Biochemist: Let's start with the target, an RND transporter from Chloroflexales, possibly just one domain of it. RND transporters are membrane pumps. Which surface does the binder, a nanobody, cover? Here are the two chains, numbered sequentially from the first residue shown.
Target: MSDRRENALHIPAAAVRSENGANVVSVVSTDKDGNQTVATQPVELGLRTSDQVEILSGLSDGQQVLVKE
Starting binder: QVKLEESGGGSVQTGGSLRLTCAASGRGASSHAMGWFRQAPGKEREFVSGISWNGGTTGYADSVKGRFTISRDNAKNTVDLQMNSLKPEDTAIYYCAAPRLVTFNTRPALYDYWGQGTQVTVSS

In silico complex, binder last:
């Protein structure tokens, strides 16, 4: 399904927000019954462009990141 | 919010090809993953293909792998499903869908936005 990348993970710039001076994203966990929980996840950012941003730490490939809160 | 509209459905003979297009509109449409699902009469909606928000990752149901190709053009806010070597068992209503996520999933329950569907009919 998803192709593994050994390097940078990128997400849309719009998915990142600032809370109390920290960069955060919203991550969804879905259980086998379809119940969703949302957690605020601090992240370290790398290179930014106008439409995407590199995530240096705080997210793993395959995690479900929310767009537009 | 994201609005989705499918086009390109129709009737073809076995072995034929069709290209479905999902036109997305609304703020941030290009930041969402997209999926194609289909539903044949009397069956549950099933995953066909998905594509990440930037097109970097794609996925296919085993039954269509090698015959269908998903692609997206974020400048036009479209996602296409090229369907080759069509079989009667591909007959279904095809829906495009988008979750509030940058990645796609095979489960329909995780998708928040749905098109109205387009009929694909493959005859012997």

Structural biologist: The site combines strands and loops. The target's Ile11, Pro12, Val28, Val65, Leu66 and Val67 offer greasy surface, Gln36, Gln52 and Gln64 offer polar groups, and Lys32, Asp33 and Glu69 carry charge. Both the structures and the verdicts we discuss are computed; nobody has measured binding here. The model finds no reliable placement for the starting binder, which is our first reference.

Biochemist: Take Arg107→Phe, in the long third loop, CDR3. Does it damage binding to the target?

Structural biologist: It doesn't; predicted binding is stable, and the reference stays. Arg107 has no dependable contacts to compare. Phe107 is modelled against the target's Thr30, Lys32 and Gly34, swapping a positive charge for an aromatic ring. Those contacts alone don't explain why the ranking fails to move.

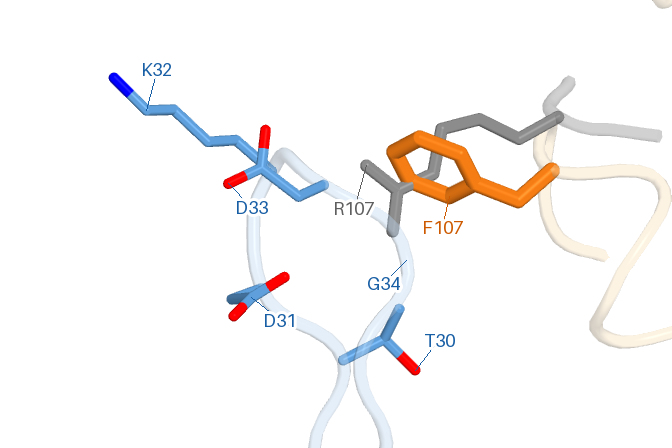
Close-up of Arg107→Phe near the target's Thr30, Lys32 and Gly34, with the old side chain gray, the new one orange and the target's residues blue. In every panel, a dashed line is a polar contact in that particular model; the text goes by what most predictions agree on, which may be fewer bonds.

Biochemist: How would Thr57→Gly/Gly59→Asp/Phe104→Trp change engagement? The first two sit in CDR2, the third in CDR3.

Structural biologist: The prediction leaves engagement unchanged, so the starting binder remains the reference. It offers no trustworthy contacts at these positions, and none of the new residues makes a lasting one. With nothing touching the target consistently, neither the added acid nor the larger ring has an evident role.

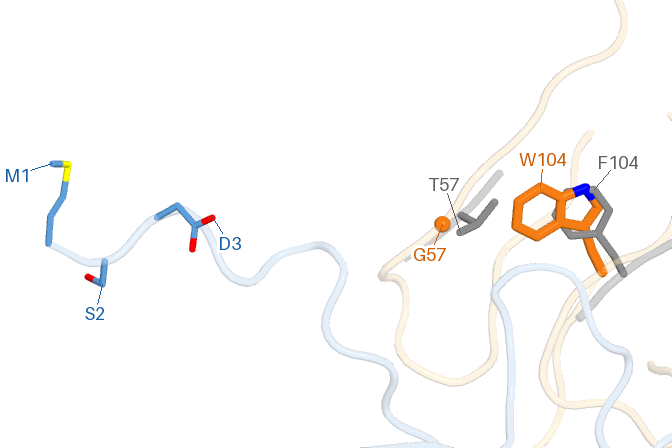
Close-up of Phe104→Trp and Thr57→Gly, with the target's Met1, Ser2 and Asp3.

Biochemist: Does Thr103→Gly/Arg107→Phe, both in CDR3, leave affinity intact?

Structural biologist: No, predicted affinity increases, and this pair becomes the reference. Gly103 now makes a backbone hydrogen bond to the target's Gln64, while Phe107 packs against the target's Gly34. Phe107 alone changed little, so the gain probably needs Gly103, either by itself or in partnership. Glycine without Phe107 is untested.

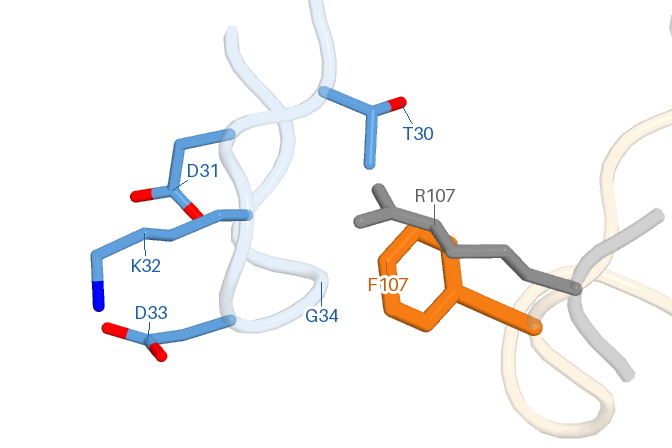
Close-up of Arg107→Phe in this pair, with the target's Thr30, Lys32 and Gly34.

Biochemist: Leu101→Tyr, also in CDR3: stronger or weaker?

Structural biologist: Weaker, by prediction, so the reference stays. Leu101 rests against the target's Val28, Gln64 and Leu66. With Tyr101 the model loses its settled placement. Tyrosine is bulkier and carries a polar hydroxyl, which may suit this mostly greasy spot less well in the present loop, but no contacts survive to test that.

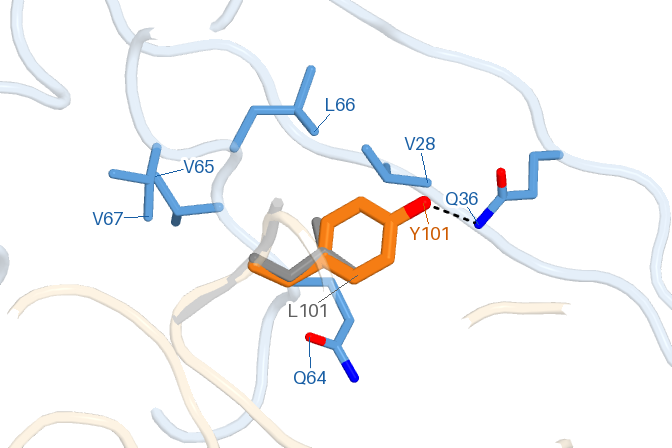
Close-up of Leu101→Tyr, with the target's Val28, Gln64 and Leu66.

Biochemist: Next, the neighbors on either side, Arg100→Lys/Val102→Tyr. Is binding damaged?

Structural biologist: It is; predicted binding suffers, and the reference holds. Arg100 pairs backbone to backbone with the target's Val67 and forms a salt bridge with its Glu69. Val102 packs against the target's Pro12 and Val65, also pairing with Val65 through the backbone. Neither set of contacts remains reliable. Lysine keeps the positive charge, so tyrosine's extra bulk may matter more, but the round can't separate them.

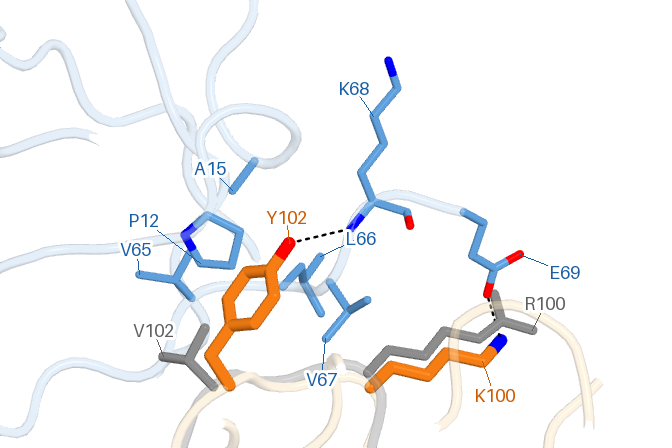
Close-up of Val102→Tyr and Arg100→Lys, with the target's Pro12, Val65, Val67 and Glu69.

Biochemist: How would Gly103→Arg/Phe104→Leu in CDR3 change engagement?

Structural biologist: It weakens engagement greatly in the prediction, and the reference is kept. Gly103 gives a backbone hydrogen bond to the target's Gln64, which Phe104 only grazes. Both contacts vanish along with the stable pose. Arginine brings bulk and charge where there was no side chain, a plausible problem, though Leu104 could share the blame.

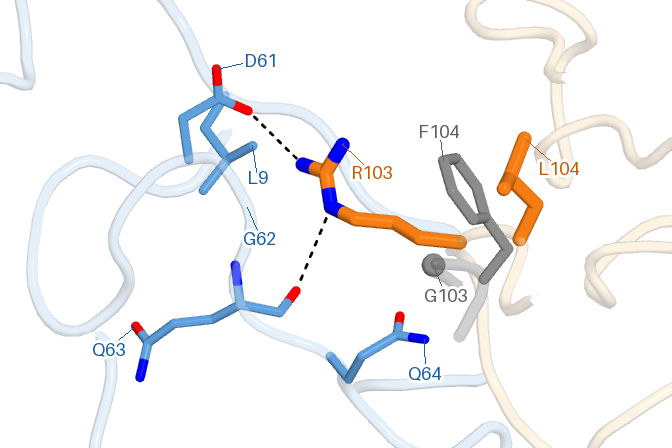
Close-up of Gly103→Arg and Phe104→Leu, with the target's Gly62 and Gln64.

Biochemist: Does Gly103→Leu leave affinity intact?

Structural biologist: No, affinity is predicted to increase, and Leu103 enters the reference. It keeps the backbone hydrogen bond to the target's Gln64 and adds packing on Gly62 and Gln64. Val102 also gains a backbone hydrogen bond to that glutamine. The likely benefit is extra nonpolar contact without giving up the polar one.

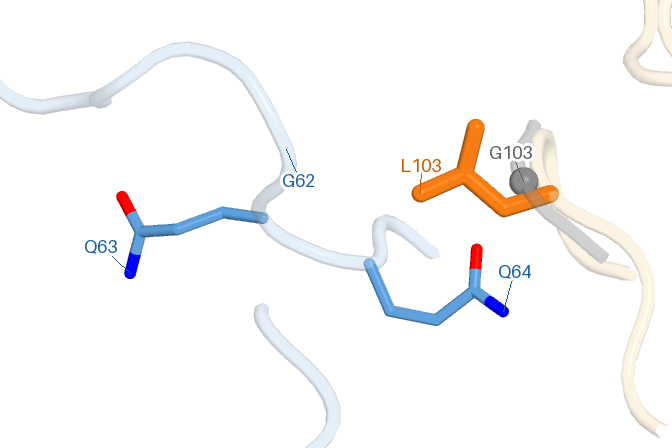
Close-up of Gly103→Leu, with the target's Gly62 and Gln64.

Biochemist: Now Ser31→Val/Leu103→Tyr/Leu110→Thr, one edit in CDR1 and two in CDR3. Stronger or weaker?

Structural biologist: Much weaker, according to the prediction, so nothing is carried forward. In the reference, Ser31 touches the target's Pro12 and Val67, Leu103 holds Gly62 and Gln64, and Leu110 packs on Gln36. The variant has no dependable placement. Thr110 offers less greasy surface than leucine, a possible contributor, but three simultaneous edits prevent a firm assignment.

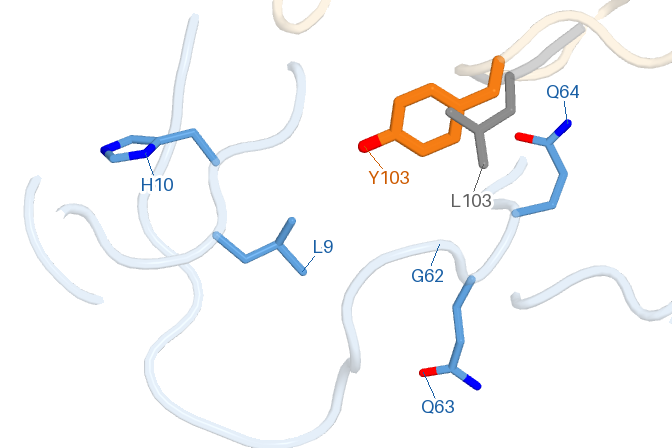
Close-up of Leu103→Tyr, with the target's Gly62 and Gln64.

Biochemist: Does His32→Leu/Leu101→Tyr/Phe104→Tyr damage binding? That's CDR1 plus two CDR3 positions.

Structural biologist: It doesn't; predicted binding improves, and all three edits join the reference. His32 touches the target's Val67; Leu32 covers Val67 and Lys68. Tyr101 keeps leucine's contacts with Val28, Gln64 and Leu66 and adds a hydrogen bond to Gln36. Residue 104 makes no lasting contact before or after.

Nearby, Arg27 and Arg100 gain backbone hydrogen bonds to the target's Lys68, and Arg100 packs on Leu66, while Ser31 loses Val67. Tyr101 was unfavorable alone in an earlier reference, so its new surroundings probably matter.

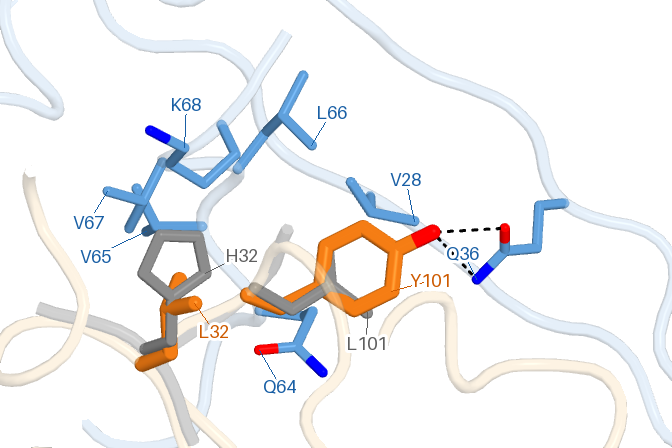
Close-up of Leu101→Tyr and His32→Leu, with the target's Val28, Gln36, Gln64, Leu66, Val67 and Lys68.

Biochemist: How would Val102→Thr change engagement?

Structural biologist: The model has engagement weakening sharply, and the reference stays. Thr102 retains packing on the target's Pro12 and the backbone pairing with Val65, and its side chain adds a hydrogen bond to Val65's backbone. It gives up packing on Val65 and a backbone hydrogen bond to Gln64; Leu103 loses its own bond to Gln64. These mixed changes don't fully explain so large a drop.

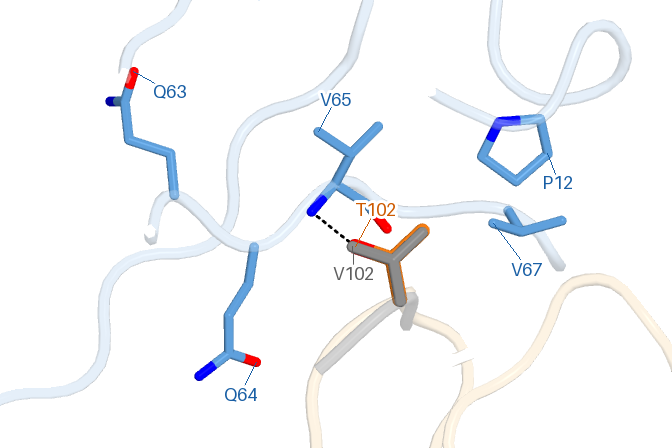
Close-up of Val102→Thr, with the target's Pro12, Gln64 and Val65.

Biochemist: Does Trp53→Val/Leu103→Thr, in CDR2 and CDR3, leave affinity intact?

Structural biologist: No, affinity drops heavily in the prediction, and the reference is unchanged. Trp53 spans the target's Ile11, Pro12 and Gln52; Leu103 packs on Gly62 and Gln64 and keeps a backbone hydrogen bond to the latter. No reliable contacts replace them. Valine's much smaller surface probably can't cover what tryptophan does, though Thr103 may also contribute.

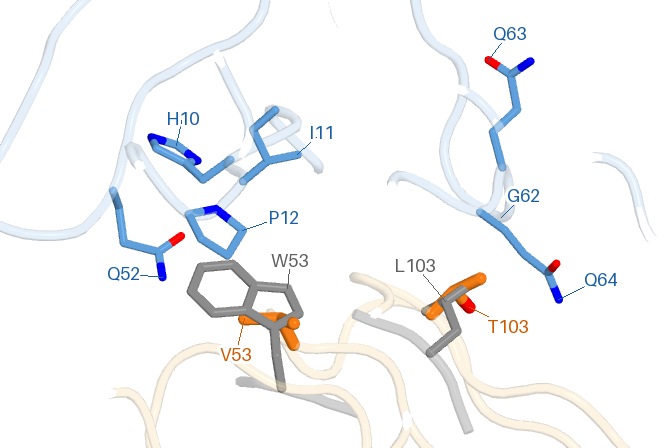
Close-up of Leu103→Thr and Trp53→Val, with the target's Ile11, Pro12, Gln52, Gly62 and Gln64.

Biochemist: Tyr101→Thr/Val102→Thr puts two threonines side by side in CDR3. Stronger or weaker?

Structural biologist: Stronger, by prediction, and both threonines enter the reference. Thr101 packs on the target's Val28, Gln64, Val65 and Leu66, exchanging tyrosine's hydrogen bond to Gln36 for one to Gln64. Thr102 packs on Pro12 and Val65, keeps the backbone pairing with Val65, and adds a side-chain hydrogen bond to Val65's backbone.

Phe107 gains contact with the target's Thr30, Asp33 and Gly34. In exchange, Arg100 leaves Leu66, and residues 102 and 103 lose their backbone bonds to Gln64. Since Thr102 alone did badly, its benefit seems to depend on Thr101.

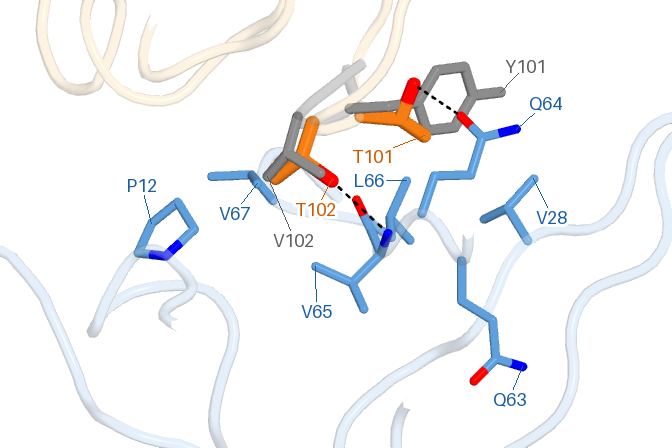
Close-up of Tyr101→Thr and Val102→Thr, with the target's Pro12, Val28, Gln64, Val65 and Leu66.

Biochemist: Does Thr101→Leu/Leu103→Ser damage binding?

Structural biologist: It does; binding is predicted to suffer badly, so the reference stands. Leu101 keeps the target's Val28 and Leu66 but loses Gln64 and Val65. Ser103 still touches Gln64 but not Gly62. Arg100 gains a salt bridge with Glu69, yet Arg27, Leu32 and Arg100 each lose a contact with Lys68. One likely cost is that leucine's side chain can't replace threonine's hydrogen bond to Gln64.

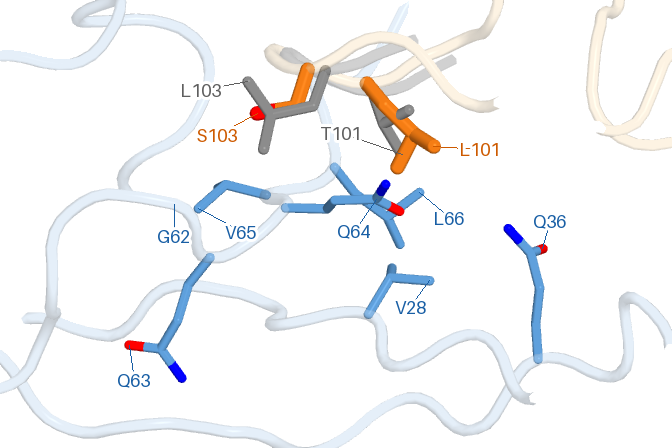
Close-up of Thr101→Leu and Leu103→Ser, with the target's Val28, Gly62, Gln64, Val65 and Leu66.

Biochemist: How would Trp53→Ser/Leu110→Gln change engagement?

Structural biologist: Engagement weakens drastically in the prediction, leaving the reference in place. Trp53 packs on the target's Ile11, Pro12 and Gln52, and Leu110 on Gly34 and Gln36. Neither replacement has a trustworthy pose. Serine lacks tryptophan's broad aromatic surface, a likely loss, while the effect of polar Gln110 can't be isolated.

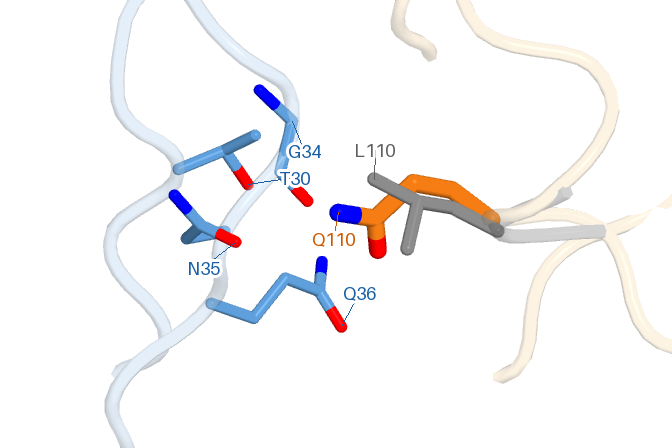
Close-up of Leu110→Gln, laid onto the earlier design's pose, with the target's Thr30, Gly34 and Gln36.

Biochemist: Does Leu32→Phe/Phe107→Tyr leave affinity intact?

Structural biologist: No, predicted affinity drops a long way, and neither edit is kept. Phe32 holds the target's Val67 but loses Lys68. Tyr107 keeps Thr30 and Gly34, loses Asp33, and gains a side-chain hydrogen bond to Lys32's backbone. Leu110 reaches Thr30, but Arg27 and Arg100 lose their contacts with Lys68. Tyrosine's additional polar bond apparently doesn't compensate for the combined changes.

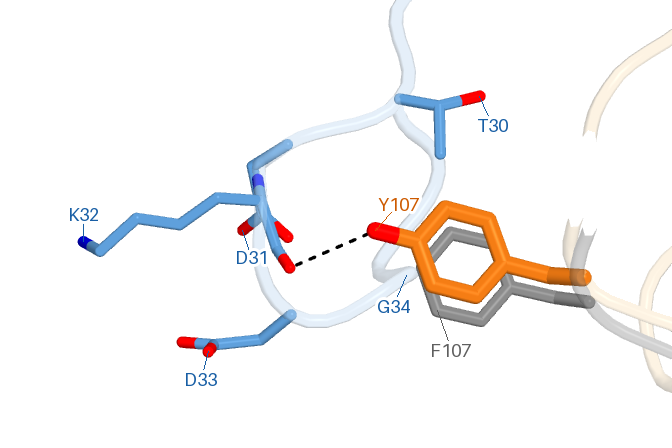
Close-up of Phe107→Tyr, with the target's Thr30, Lys32, Asp33 and Gly34.

Biochemist: Ser31→Ile, a single edit in CDR1: stronger or weaker?

Structural biologist: Far weaker, the prediction says, and Ser31 stays. Ile31 actually touches more, packing on the target's Val67 as well as Pro12. Meanwhile, Arg27 and Arg100 lose backbone hydrogen bonds to Lys68, and Leu32 no longer packs there. Isoleucine's bulk may disturb its neighbors, though the contacts don't clearly account for the size of the fall.

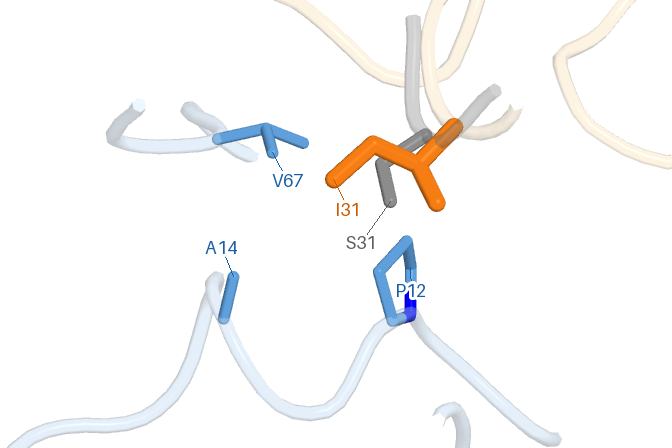
Close-up of Ser31→Ile, with the target's Pro12 and Val67.

Biochemist: Does Leu32→Pro/Leu103→Met damage binding?

Structural biologist: It does; predicted binding suffers, and the reference remains. Pro32 keeps only a slight touch on the target's Val67, and Met103 holds Gln64 but not Gly62. Ser31 gains Val67 and Phe107 gains Lys32, while Arg27 and Arg100 lose their hold on Lys68. Proline's smaller nonpolar surface may cost contact at position 32, but Met103 could matter too.

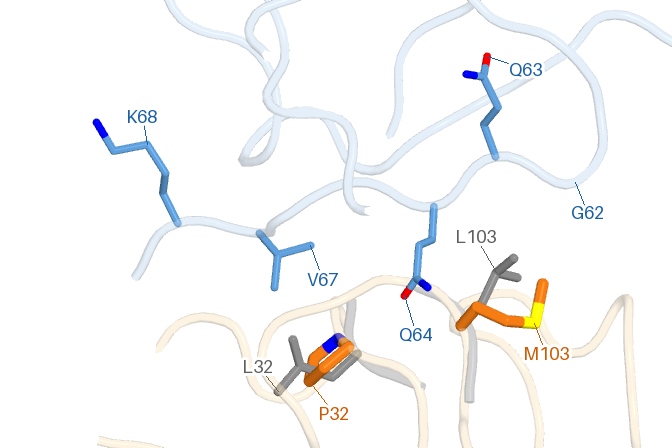
Close-up of Leu103→Met and Leu32→Pro, with the target's Gly62, Gln64, Val67 and Lys68.

Biochemist: How would Leu103→Gly change engagement?

Structural biologist: It strengthens engagement in the prediction, and Gly103 joins the reference. The packing on the target's Gly62 goes, leaving a slight touch on Gln64. Tyr104 now makes a backbone hydrogen bond to Gln64, and Ser31 regains Val67.

There are losses too: Leu32 leaves Lys68, and Arg100 gives up hydrogen bonds to the backbones of Lys68 and Glu69. Leucine beat glycine here earlier, before the neighboring residues changed, so the preference appears to depend on context. Removing the side chain may let the loop settle differently.

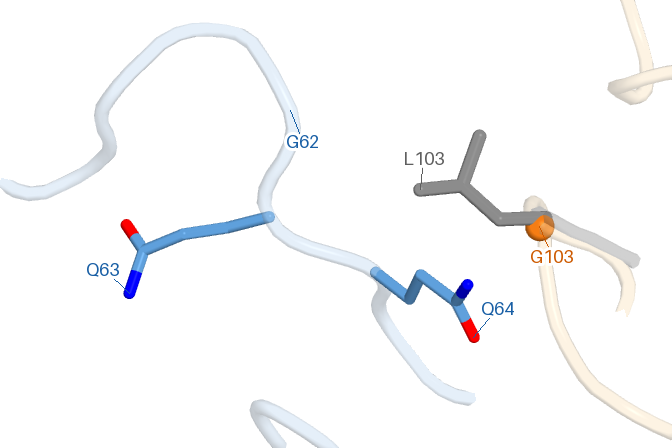
Close-up of Leu103→Gly, with the target's Gly62 and Gln64.

Biochemist: Does Gly28→Glu/Gly103→Phe, in CDR1 and CDR3, leave affinity intact?

Structural biologist: No, affinity is predicted to drop severely, and both glycines stay. Gly28 has no lasting contact; Glu28 only brushes the target's Lys68 and Glu69. Phe103 packs on Gln64 and Thr101 gains a hydrogen bond there, but Tyr104 loses its backbone bond to the same residue. Glu28 may be repelled by Glu69, though Lys68 should attract it, and Phe103's share is unknown.

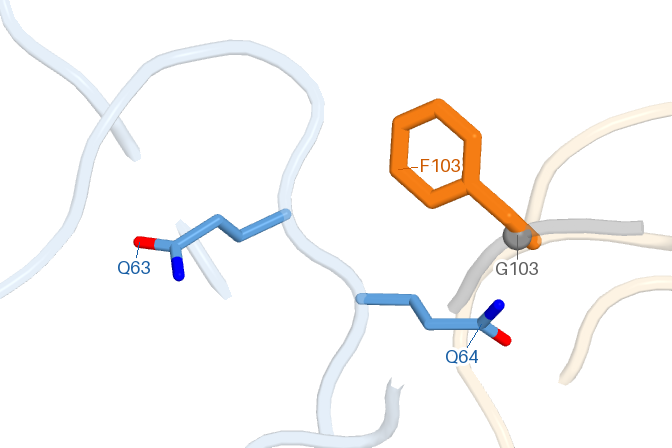
Close-up of Gly103→Phe, with the target's Gln63 and Gln64.

Biochemist: So which design ranks best overall?

Structural biologist: The reference with Gly103. Relative to the start it carries His32→Leu/Leu101→Thr/Val102→Thr/Thr103→Gly/Phe104→Tyr/Arg107→Phe. It is predicted to be far better than the start, with a confidently modelled interface.
Final binder: QVKLEESGGGSVQTGGSLRLTCAASGRGASSLAMGWFRQAPGKEREFVSGISWNGGTTGYADSVKGRFTISRDNAKNTVDLQMNSLKPEDTAIYYCAAPRTTGYNTFPALYDYWGQGTQVTVSS

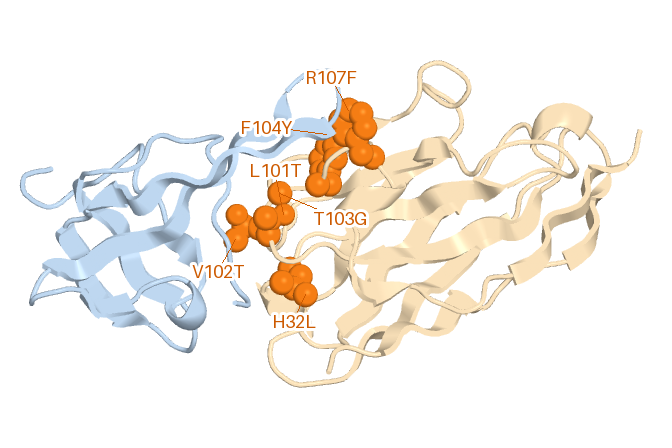
The whole final complex, with the target pale blue, the binder pale orange, and the side chains that differ from the start shown as orange spheres.

Biochemist: What does this target want from a binder?

Structural biologist: The predictions favor a CDR3 that mixes modest nonpolar contact with hydrogen bonding. Thr101 packs on the target's Val28, Val65 and Leu66; Thr102 packs on Pro12 and Val65 and bonds to Val65's backbone. Treat them as a pair, because Thr102 alone fared poorly. Arg100 supplies positive charge for Glu69 and backbone pairing with Val67, though its only replacement came alongside another edit.

Around that core, the predictions favor a broad aromatic at 53, over the target's Ile11, Pro12 and Gln52, and nonpolar side chains at 32, 107 and 110. Phe107 covers Thr30 through Gly34, Leu110 reaches Gly34 and Gln36, and Leu32 meets Val67. The failed replacements at these four positions all came in combinations, so their individual costs remain uncertain.

Biochemist: And what should a designer avoid?

Structural biologist: Bulk at 31 is the clearest warning, since Ser31→Ile did badly by itself. At 103, glycine suits the final setting, while leucine helped only in an earlier one; the larger or polar alternatives fell in combinations. Tyr104 contributes a backbone bond to the target's Gln64, so its side chain isn't proven essential. Above all, the predictions advise against counting contacts: several edits gained some and still ranked worse, so neighboring positions are best judged together.